The target is the endonuclease YncB, of the thermonuclease family, from Hyphomicrobiales.

Target sequence: MPQRWLLDVAFRSLIAAAAAITATPAVAEDIVGRVSVVDGDTLEIHGTRVRLWGIDAPESTQLCRGDDSLQYRCGTKAANNLDAFIARRPVTCIPVSLDQYGRIVATCSVDGADLGEWLVRRGLALDWPQYSKRKYSAAQREAEHAQRGMWEGSYVEPWRYRICIRLGGSPGVCSDDTNAHP

Starting minibinder: QFRRNGLSDDEAIEQLRRYLRDRNGGRDFSDAFIALYRRFIEAGFSPEELLRLYDSADDDEIEAFFRRLRRRQQ

Predicted starting complex, target first:
Amino acid sequence: MPQRWLLDVAFRSLIAAAAAITATPAVAEDIVGRVSVVDGDTLEIHGTRVRLWGIDAPESTQLCRGDDSLQYRCGTKAANNLDAFIARRPVTCIPVSLDQYGRIVATCSVDGADLGEWLVRRGLALDWPQYSKRKYSAAQREAEHAQRGMWEGSYVEPWRYRICIRLGGSPGVCSDDTNAHP
Amino acid sequence: QFRRNGLSDDEAIEQLRRYLRDRNGGRDFSDAFIALYRRFIEAGFSPEELLRLYDSADDDEIEAFFRRLRRRQQ
């Protein structure tokens, strides 16, 4: 009966197509497209959140002090400056890992410019040495010497800000409350 | 009853304040800031453990501290 032969061909074709669909490399594929800037170190591409690898930007509620000692929203400033730099150009993100919440952690670039390096060089984010192996330390030294962004005044490291907020502090107590860099 | 190196909670808070002053160029942190660490002291964390928390930039290590806090409060 020819139907048994037709079923075998159909199964092989479906298996081959499924195998081609499920044939994934050990490394996630690059993500390319237009982005929305969620905050100073987080992008959204095709409905997926991407955390910029190796850097830490001030949180959206975080305050810094300018050279006039007045507080300003440094997290918002970082996000707005990143958005303006991207200028609707396509962003390329190369996945590095997943965080404990399943969020993609990636190095991202626009027109060949590393977004993490750009943020750090502008004083809009910090090199995060626990994760970056000091990759952005030279860009950070440049921003500090040129007194750019957060280096114009004083700030609390974003990881310390997050601890303080989680302990029940307010943005004011947790932002530059006499614990600024000397 | 286990005590942190024989320190009362108030003594442990003051020891932490001294440690953090050293991290802050000799300037004291506000009482409001220091008081945020009281939950850890009451749960039996030592000033030395809390100094490691303050020095940490590792989100996984920070999460581990908060998990230990929850366990000690049960």

Every structure and binding effect described here comes from a prediction model, not from laboratory measurement.

We begin by changing the binder's phenylalanine 66 to glycine, and the candidate is predicted to bind far worse. Phe66, in the fourth helix, lies against the target's Arg166 and Leu167. Glycine removes the ring and tends to loosen helices, which may be why the model cannot place this binder reliably. The starting design remains the parent, the design we build on.

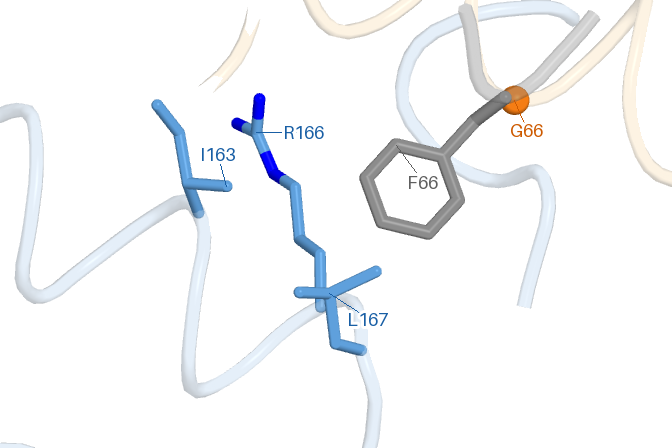
Phenylalanine 66 to glycine near target Ile163, Arg166 and Leu167, with the old side chain gray, the new one orange and target residues blue. Here and below, any dashes link polar atoms that lie close in one sampled model; the text goes by what most predictions agree on, which may be fewer bonds.

Asparagine 24 to threonine also brings a large predicted loss. Asn24, in the binder's first helix, only grazes the target's Thr178 and Asn179, yet the candidate has no dependable bound position. Such faint contacts do not explain the result.

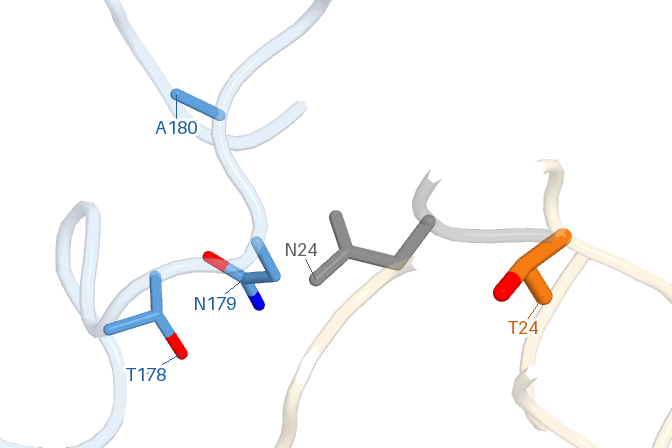
Asparagine 24 to threonine, overlaid on the parent's pose, near target Thr178, Asn179 and Ala180.

Next come leucine 36 to tryptophan, tyrosine 37 to phenylalanine and aspartate 58 to valine, and the modelled interaction gets much weaker. The parent's Leu36 and Tyr37 both touch target Leu167, while its Asp58 hydrogen-bonds to target Tyr131. The candidate's placement is uncertain. Crowding by tryptophan or the loss of polar groups could be responsible, but we cannot separate them.

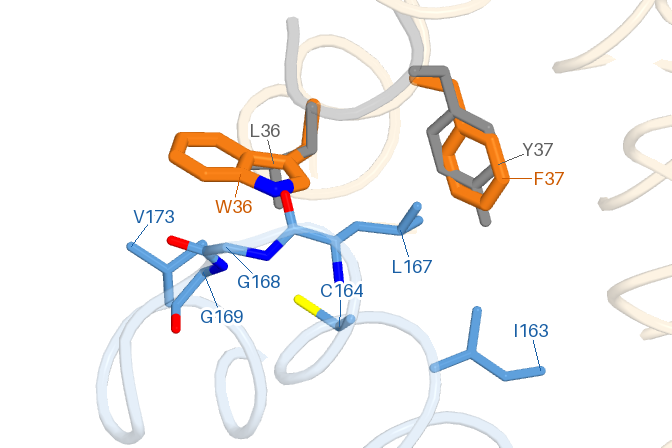
Leucine 36 to tryptophan and tyrosine 37 to phenylalanine, near target Leu167, Gly168 and Gly169.

Alanine 32 to tryptophan is expected to hurt. In the binder's second helix, the new ring turns a glancing contact with target Val173 into real packing. However, binder Phe33 loses target Cys164, and binder Leu36 loses target Gly169. The added bulk seems to push its neighbors off the surface.

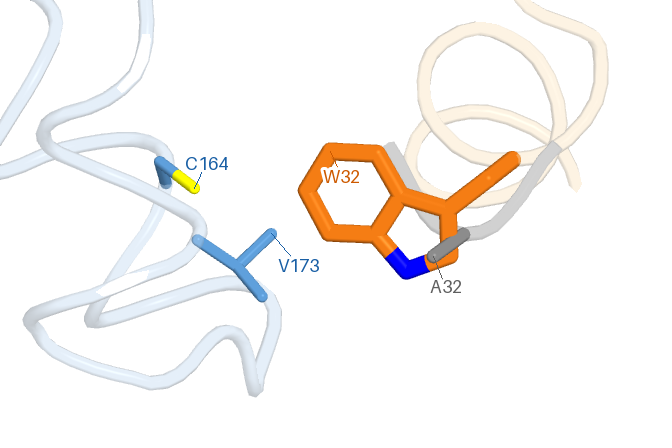
Alanine 32 to tryptophan, beside target Cys164 and Val173.

With phenylalanine 33 to leucine, phenylalanine 40 to leucine and phenylalanine 66 to tyrosine, the candidate comes out far behind in the prediction. The parent's rings cover the target's Cys164, Val173, Arg166 and Leu167. Reshaping them together may spoil the fit to this largely nonpolar patch, though no trustworthy complex emerges to show how.

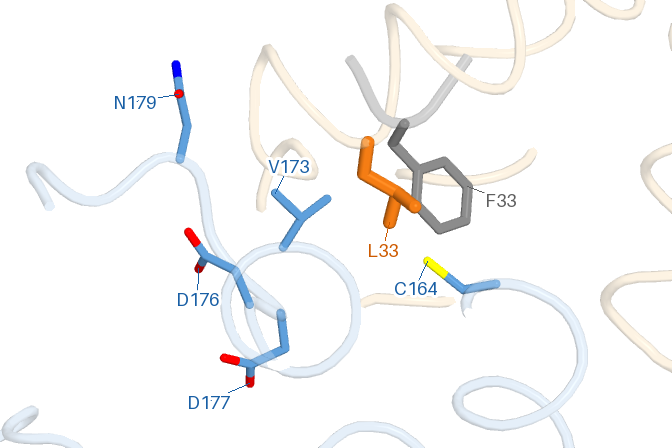
Phenylalanine 33 to leucine, near target Cys164 and Val173.

Serine 30 to leucine, tyrosine 37 to alanine and phenylalanine 66 to tyrosine together give a predicted loss. The binder gives up Ser30's hydrogen bond to target Asp177, Tyr37's packing on target Leu167 and Phe33's contact with target Cys164. Its Tyr66 hydrogen-bonds to the backbone of target Arg166 but no longer covers Leu167. Binder Phe29 finds new packing, while binder Asp28 approaches the like-charged target Asp176. Uncovering Leu167 is one plausible cost among several.

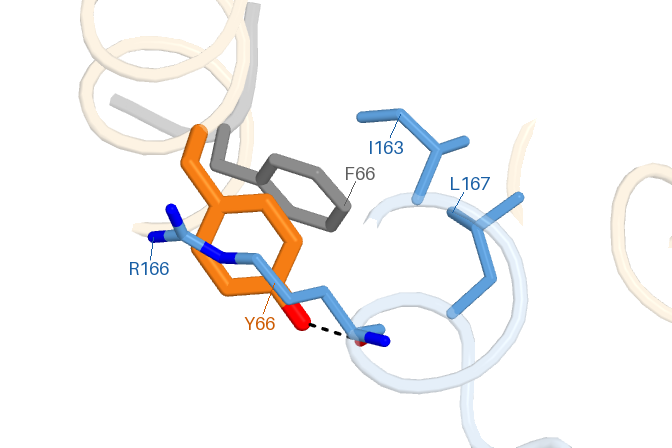
Phenylalanine 66 to tyrosine, beside target Ile163, Arg166 and Leu167.

Alanine 57 to aspartate leaves predicted binding about the same. This binder loop residue keeps its backbone hydrogen bond to target Trp128 and its packing on target Trp159, and now rests against Trp128 too. Next door, binder Asp58 loses its hydrogen bond to target Tyr131. The effects may cancel, and the parent stays.

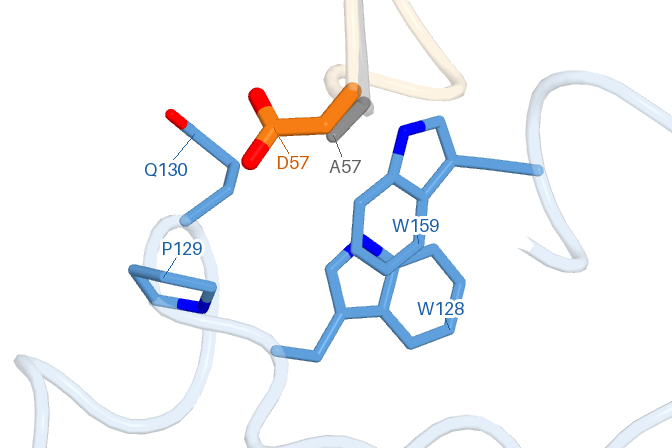
Alanine 57 to aspartate, among target Trp128, Gln130 and Trp159.

At the same position, alanine 57 to glycine is predicted to bind much worse, with no convincing bound arrangement. Since alanine and aspartate both serve, the loop probably needs some side chain here, to touch target Trp159 or to restrain the backbone that bonds to target Trp128.

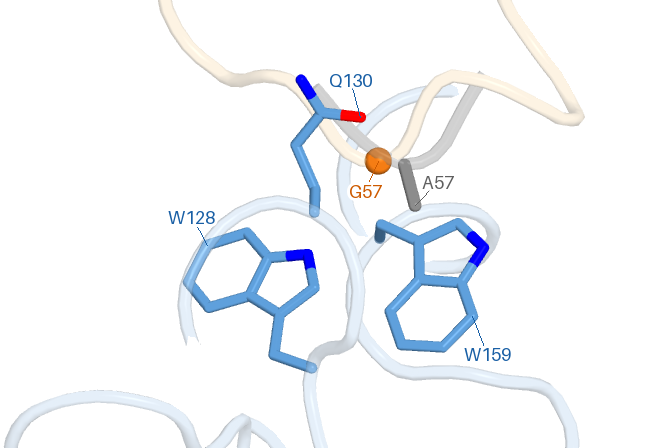
Alanine 57 to glycine, among target Trp128, Gln130 and Trp159.

Phenylalanine 33 to tyrosine yields a predicted gain. The ring sits on the target's Cys164 and Val173 as before. Its hydroxyl may suit the polar rim of that patch, but no new hydrogen bond appears to confirm this. The candidate becomes the parent.

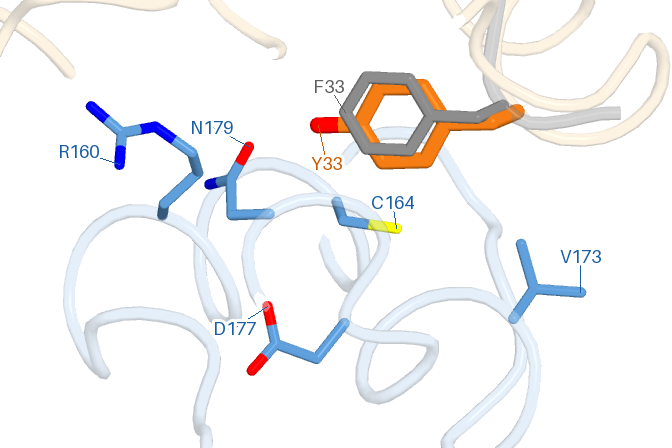
Phenylalanine 33 to tyrosine, near target Cys164, Val173, Asp177 and Asn179.

On that background, isoleucine 62 to valine makes the modelled interaction stronger. Both side chains reach from the binder's fourth helix to target Ile163. Valine is one carbon smaller and may let the helices settle more comfortably, although the contacts themselves reveal no difference. We carry Val62 forward with Tyr33.

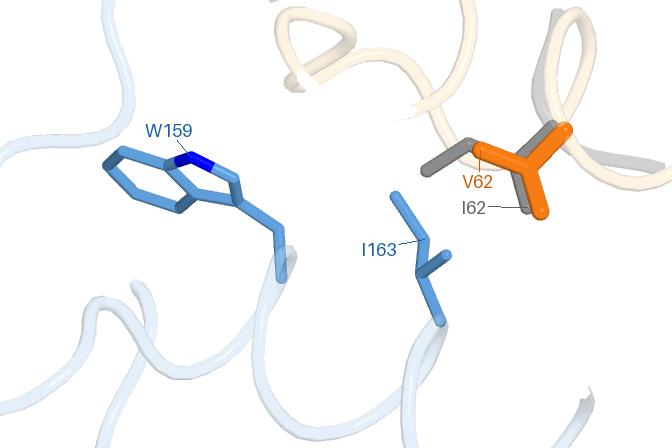
Isoleucine 62 to valine, beside target Trp159 and Ile163.

Now take phenylalanine 29 to leucine, phenylalanine 40 to proline and aspartate 60 to phenylalanine, a combination that comes out ahead in the prediction. The binder's Leu29 stays peripheral, and its Pro40 keeps the contact with target Leu167, although proline often strains a helix. Its Phe60 packs against target Asp99 and Gln100, where aspartate made little contact.

Elsewhere, binder Ala32 settles onto target Val173, and binder Asp55 and Asp59 form salt bridges with target Arg160 and Arg51, respectively. No single mutation can take the credit, and all three pass into the new parent.

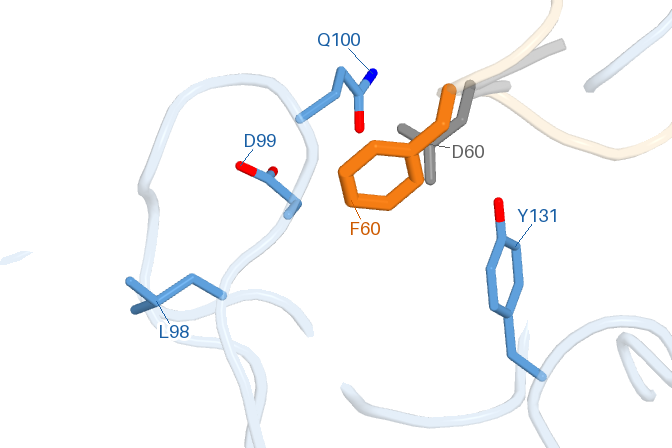
Aspartate 60 to phenylalanine, near target Leu98, Asp99, Gln100 and Tyr131.

Leucine 29 to threonine makes no real difference to predicted binding. The binder's Thr29 and Asn24 now hydrogen-bond to target Asn179, while its Asp59 loses the salt bridge to target Arg51. Hydrogen bonds at an exposed edge compete with water and may add little. We keep Leu29.

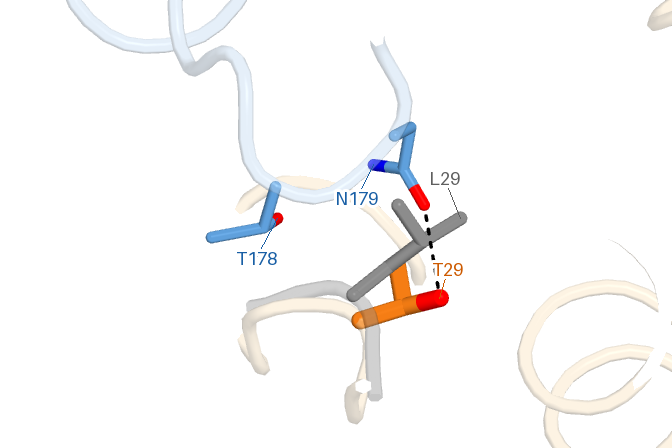
Leucine 29 to threonine, beside target Thr178 and Asn179.

For aspartate 55 to glutamate, the prediction is again about level with the parent. The longer side chain, in the binder's third helix, keeps its charge but only brushes target Arg160. The lost salt bridge therefore looks dispensable, though Asp55 stays.

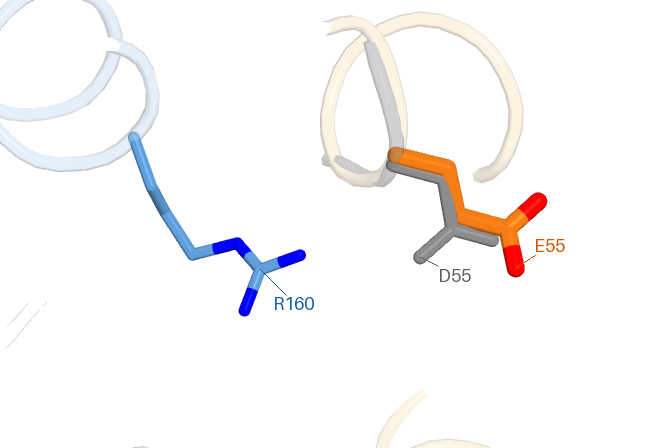
Aspartate 55 to glutamate, beside target Arg160.

Arginine 27 to alanine is expected neither to help nor to hurt. This binder loop residue skims the target's Thr178 and Asn179, and alanine still skims Thr178. The long, charged side chain apparently contributes little, and the parent is unchanged.

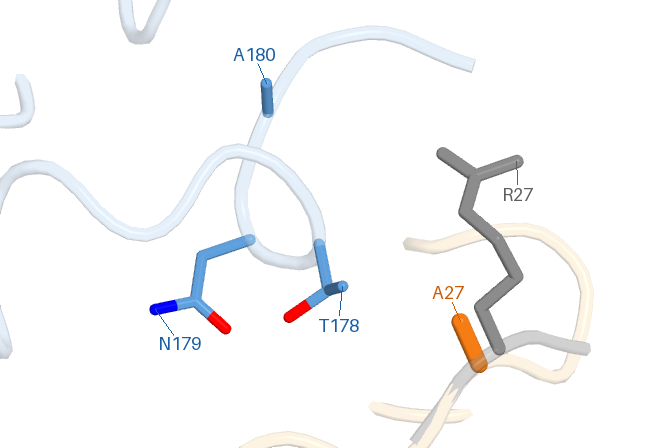
Arginine 27 to alanine, near target Thr178, Asn179 and Ala180.

Combining tyrosine 33 to isoleucine, tyrosine 37 to leucine and glutamate 63 to methionine produces a large predicted loss. The binder's Ile33 still reaches target Cys164 and Val173, but its Leu37 nearly loses target Leu167. Its uncharged Met63 trades the salt bridge with target Arg166 for packing on target Gln100 and Tyr101. Either the missing rings or the missing charge could matter.

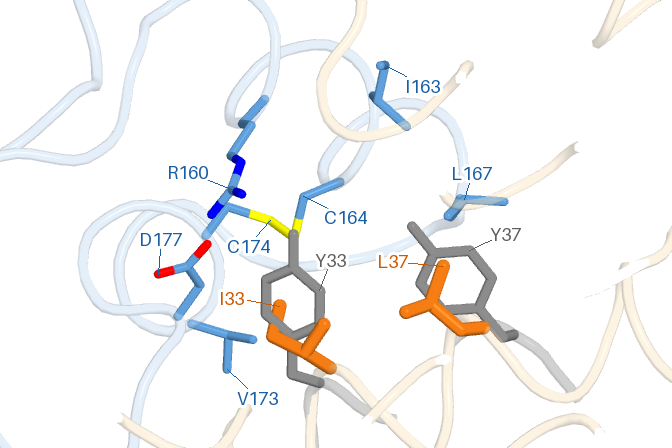
Tyrosine 33 to isoleucine and tyrosine 37 to leucine, near target Cys164, Leu167 and Val173.

Aspartate 55 to asparagine, aspartate 59 to glutamate and phenylalanine 60 to aspartate leave the modelled interaction roughly unchanged. The binder loses its salt bridges to target Arg160 and Arg51, its packing on target Asp99 and Gln100, and Asp58's hydrogen bond to target Tyr131. Its Glu59 still holds the target's Trp128, Tyr131 and Arg162, suggesting that these are the more important partners. The parent stays, but this result cautions against crediting Phe60 alone for the earlier predicted gain.

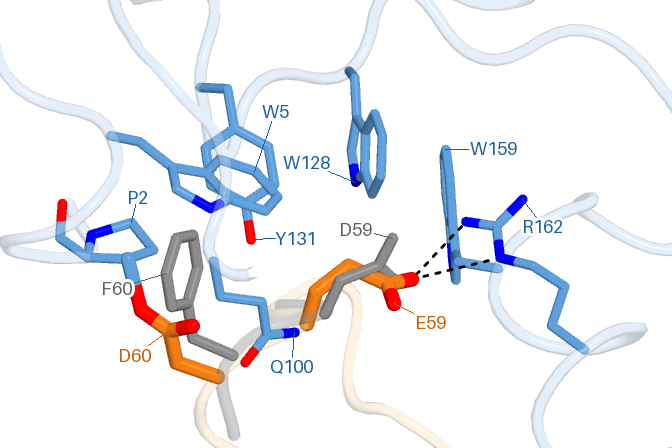
Aspartate 59 to glutamate and phenylalanine 60 to aspartate, near target Gln100, Trp128, Tyr131 and Arg162.

With arginine 27 to leucine, tyrosine 33 to phenylalanine and tyrosine 54 to glycine, the candidate is predicted to bind far worse. The binder's Leu27 remains marginal, and its Phe33 touches more of the target, although tyrosine did better there earlier. Its Gly54 loses Tyr54's packing and backbone hydrogen bond with target Arg160, bonding to target Trp159 instead. Binder Asp59 also loses its salt bridges to target Arg51 and Arg162. Glycine may unsettle this region, but its effect is not isolated.

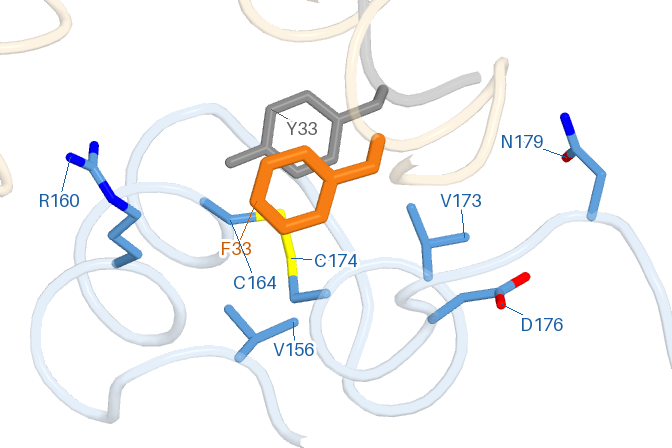
Tyrosine 33 to phenylalanine, near target Val156, Cys164, Val173 and Cys174.

The best design is thus the standing parent, carrying Leu29, Tyr33, Pro40, Phe60 and Val62. It is predicted to bind far better than the starting design, with a confidently modelled interface.

Final sequence: QFRRNGLSDDEAIEQLRRYLRDRNGGRDLSDAYIALYRRPIEAGFSPEELLRLYDSADDFEVEAFFRRLRRRQQ

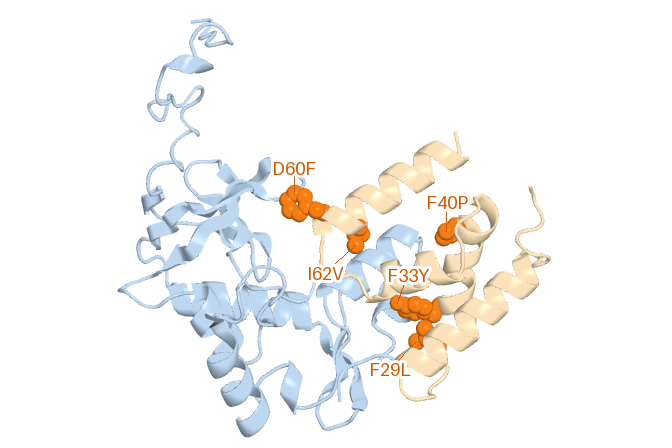
The final complex, with the target pale blue, the binder pale orange and side chains that differ from the start as orange spheres.

So what does this target want? The predictions favor close, largely nonpolar coverage of its Ile163, Cys164, Leu167 and Val173. On the binder, that means tyrosine at 33, valine at 62 and a ring at 66, with Leu36 and Tyr37 best retained, though they were only changed in combinations.

The predictions also favor a side chain at binder position 57 against target Trp159, and an acid at 59 facing target Arg162. Binder Tyr54 on target Arg160 and binder Glu63 on target Arg166 look worth keeping, again on evidence from combined mutations. Binder positions 27, 29 and 55 tolerate the single substitutions tried. The changes to avoid are glycine at 57, 66 and probably 54, a bulky residue at 32, and threonine at 24, where even a marginal contact proves sensitive in the model.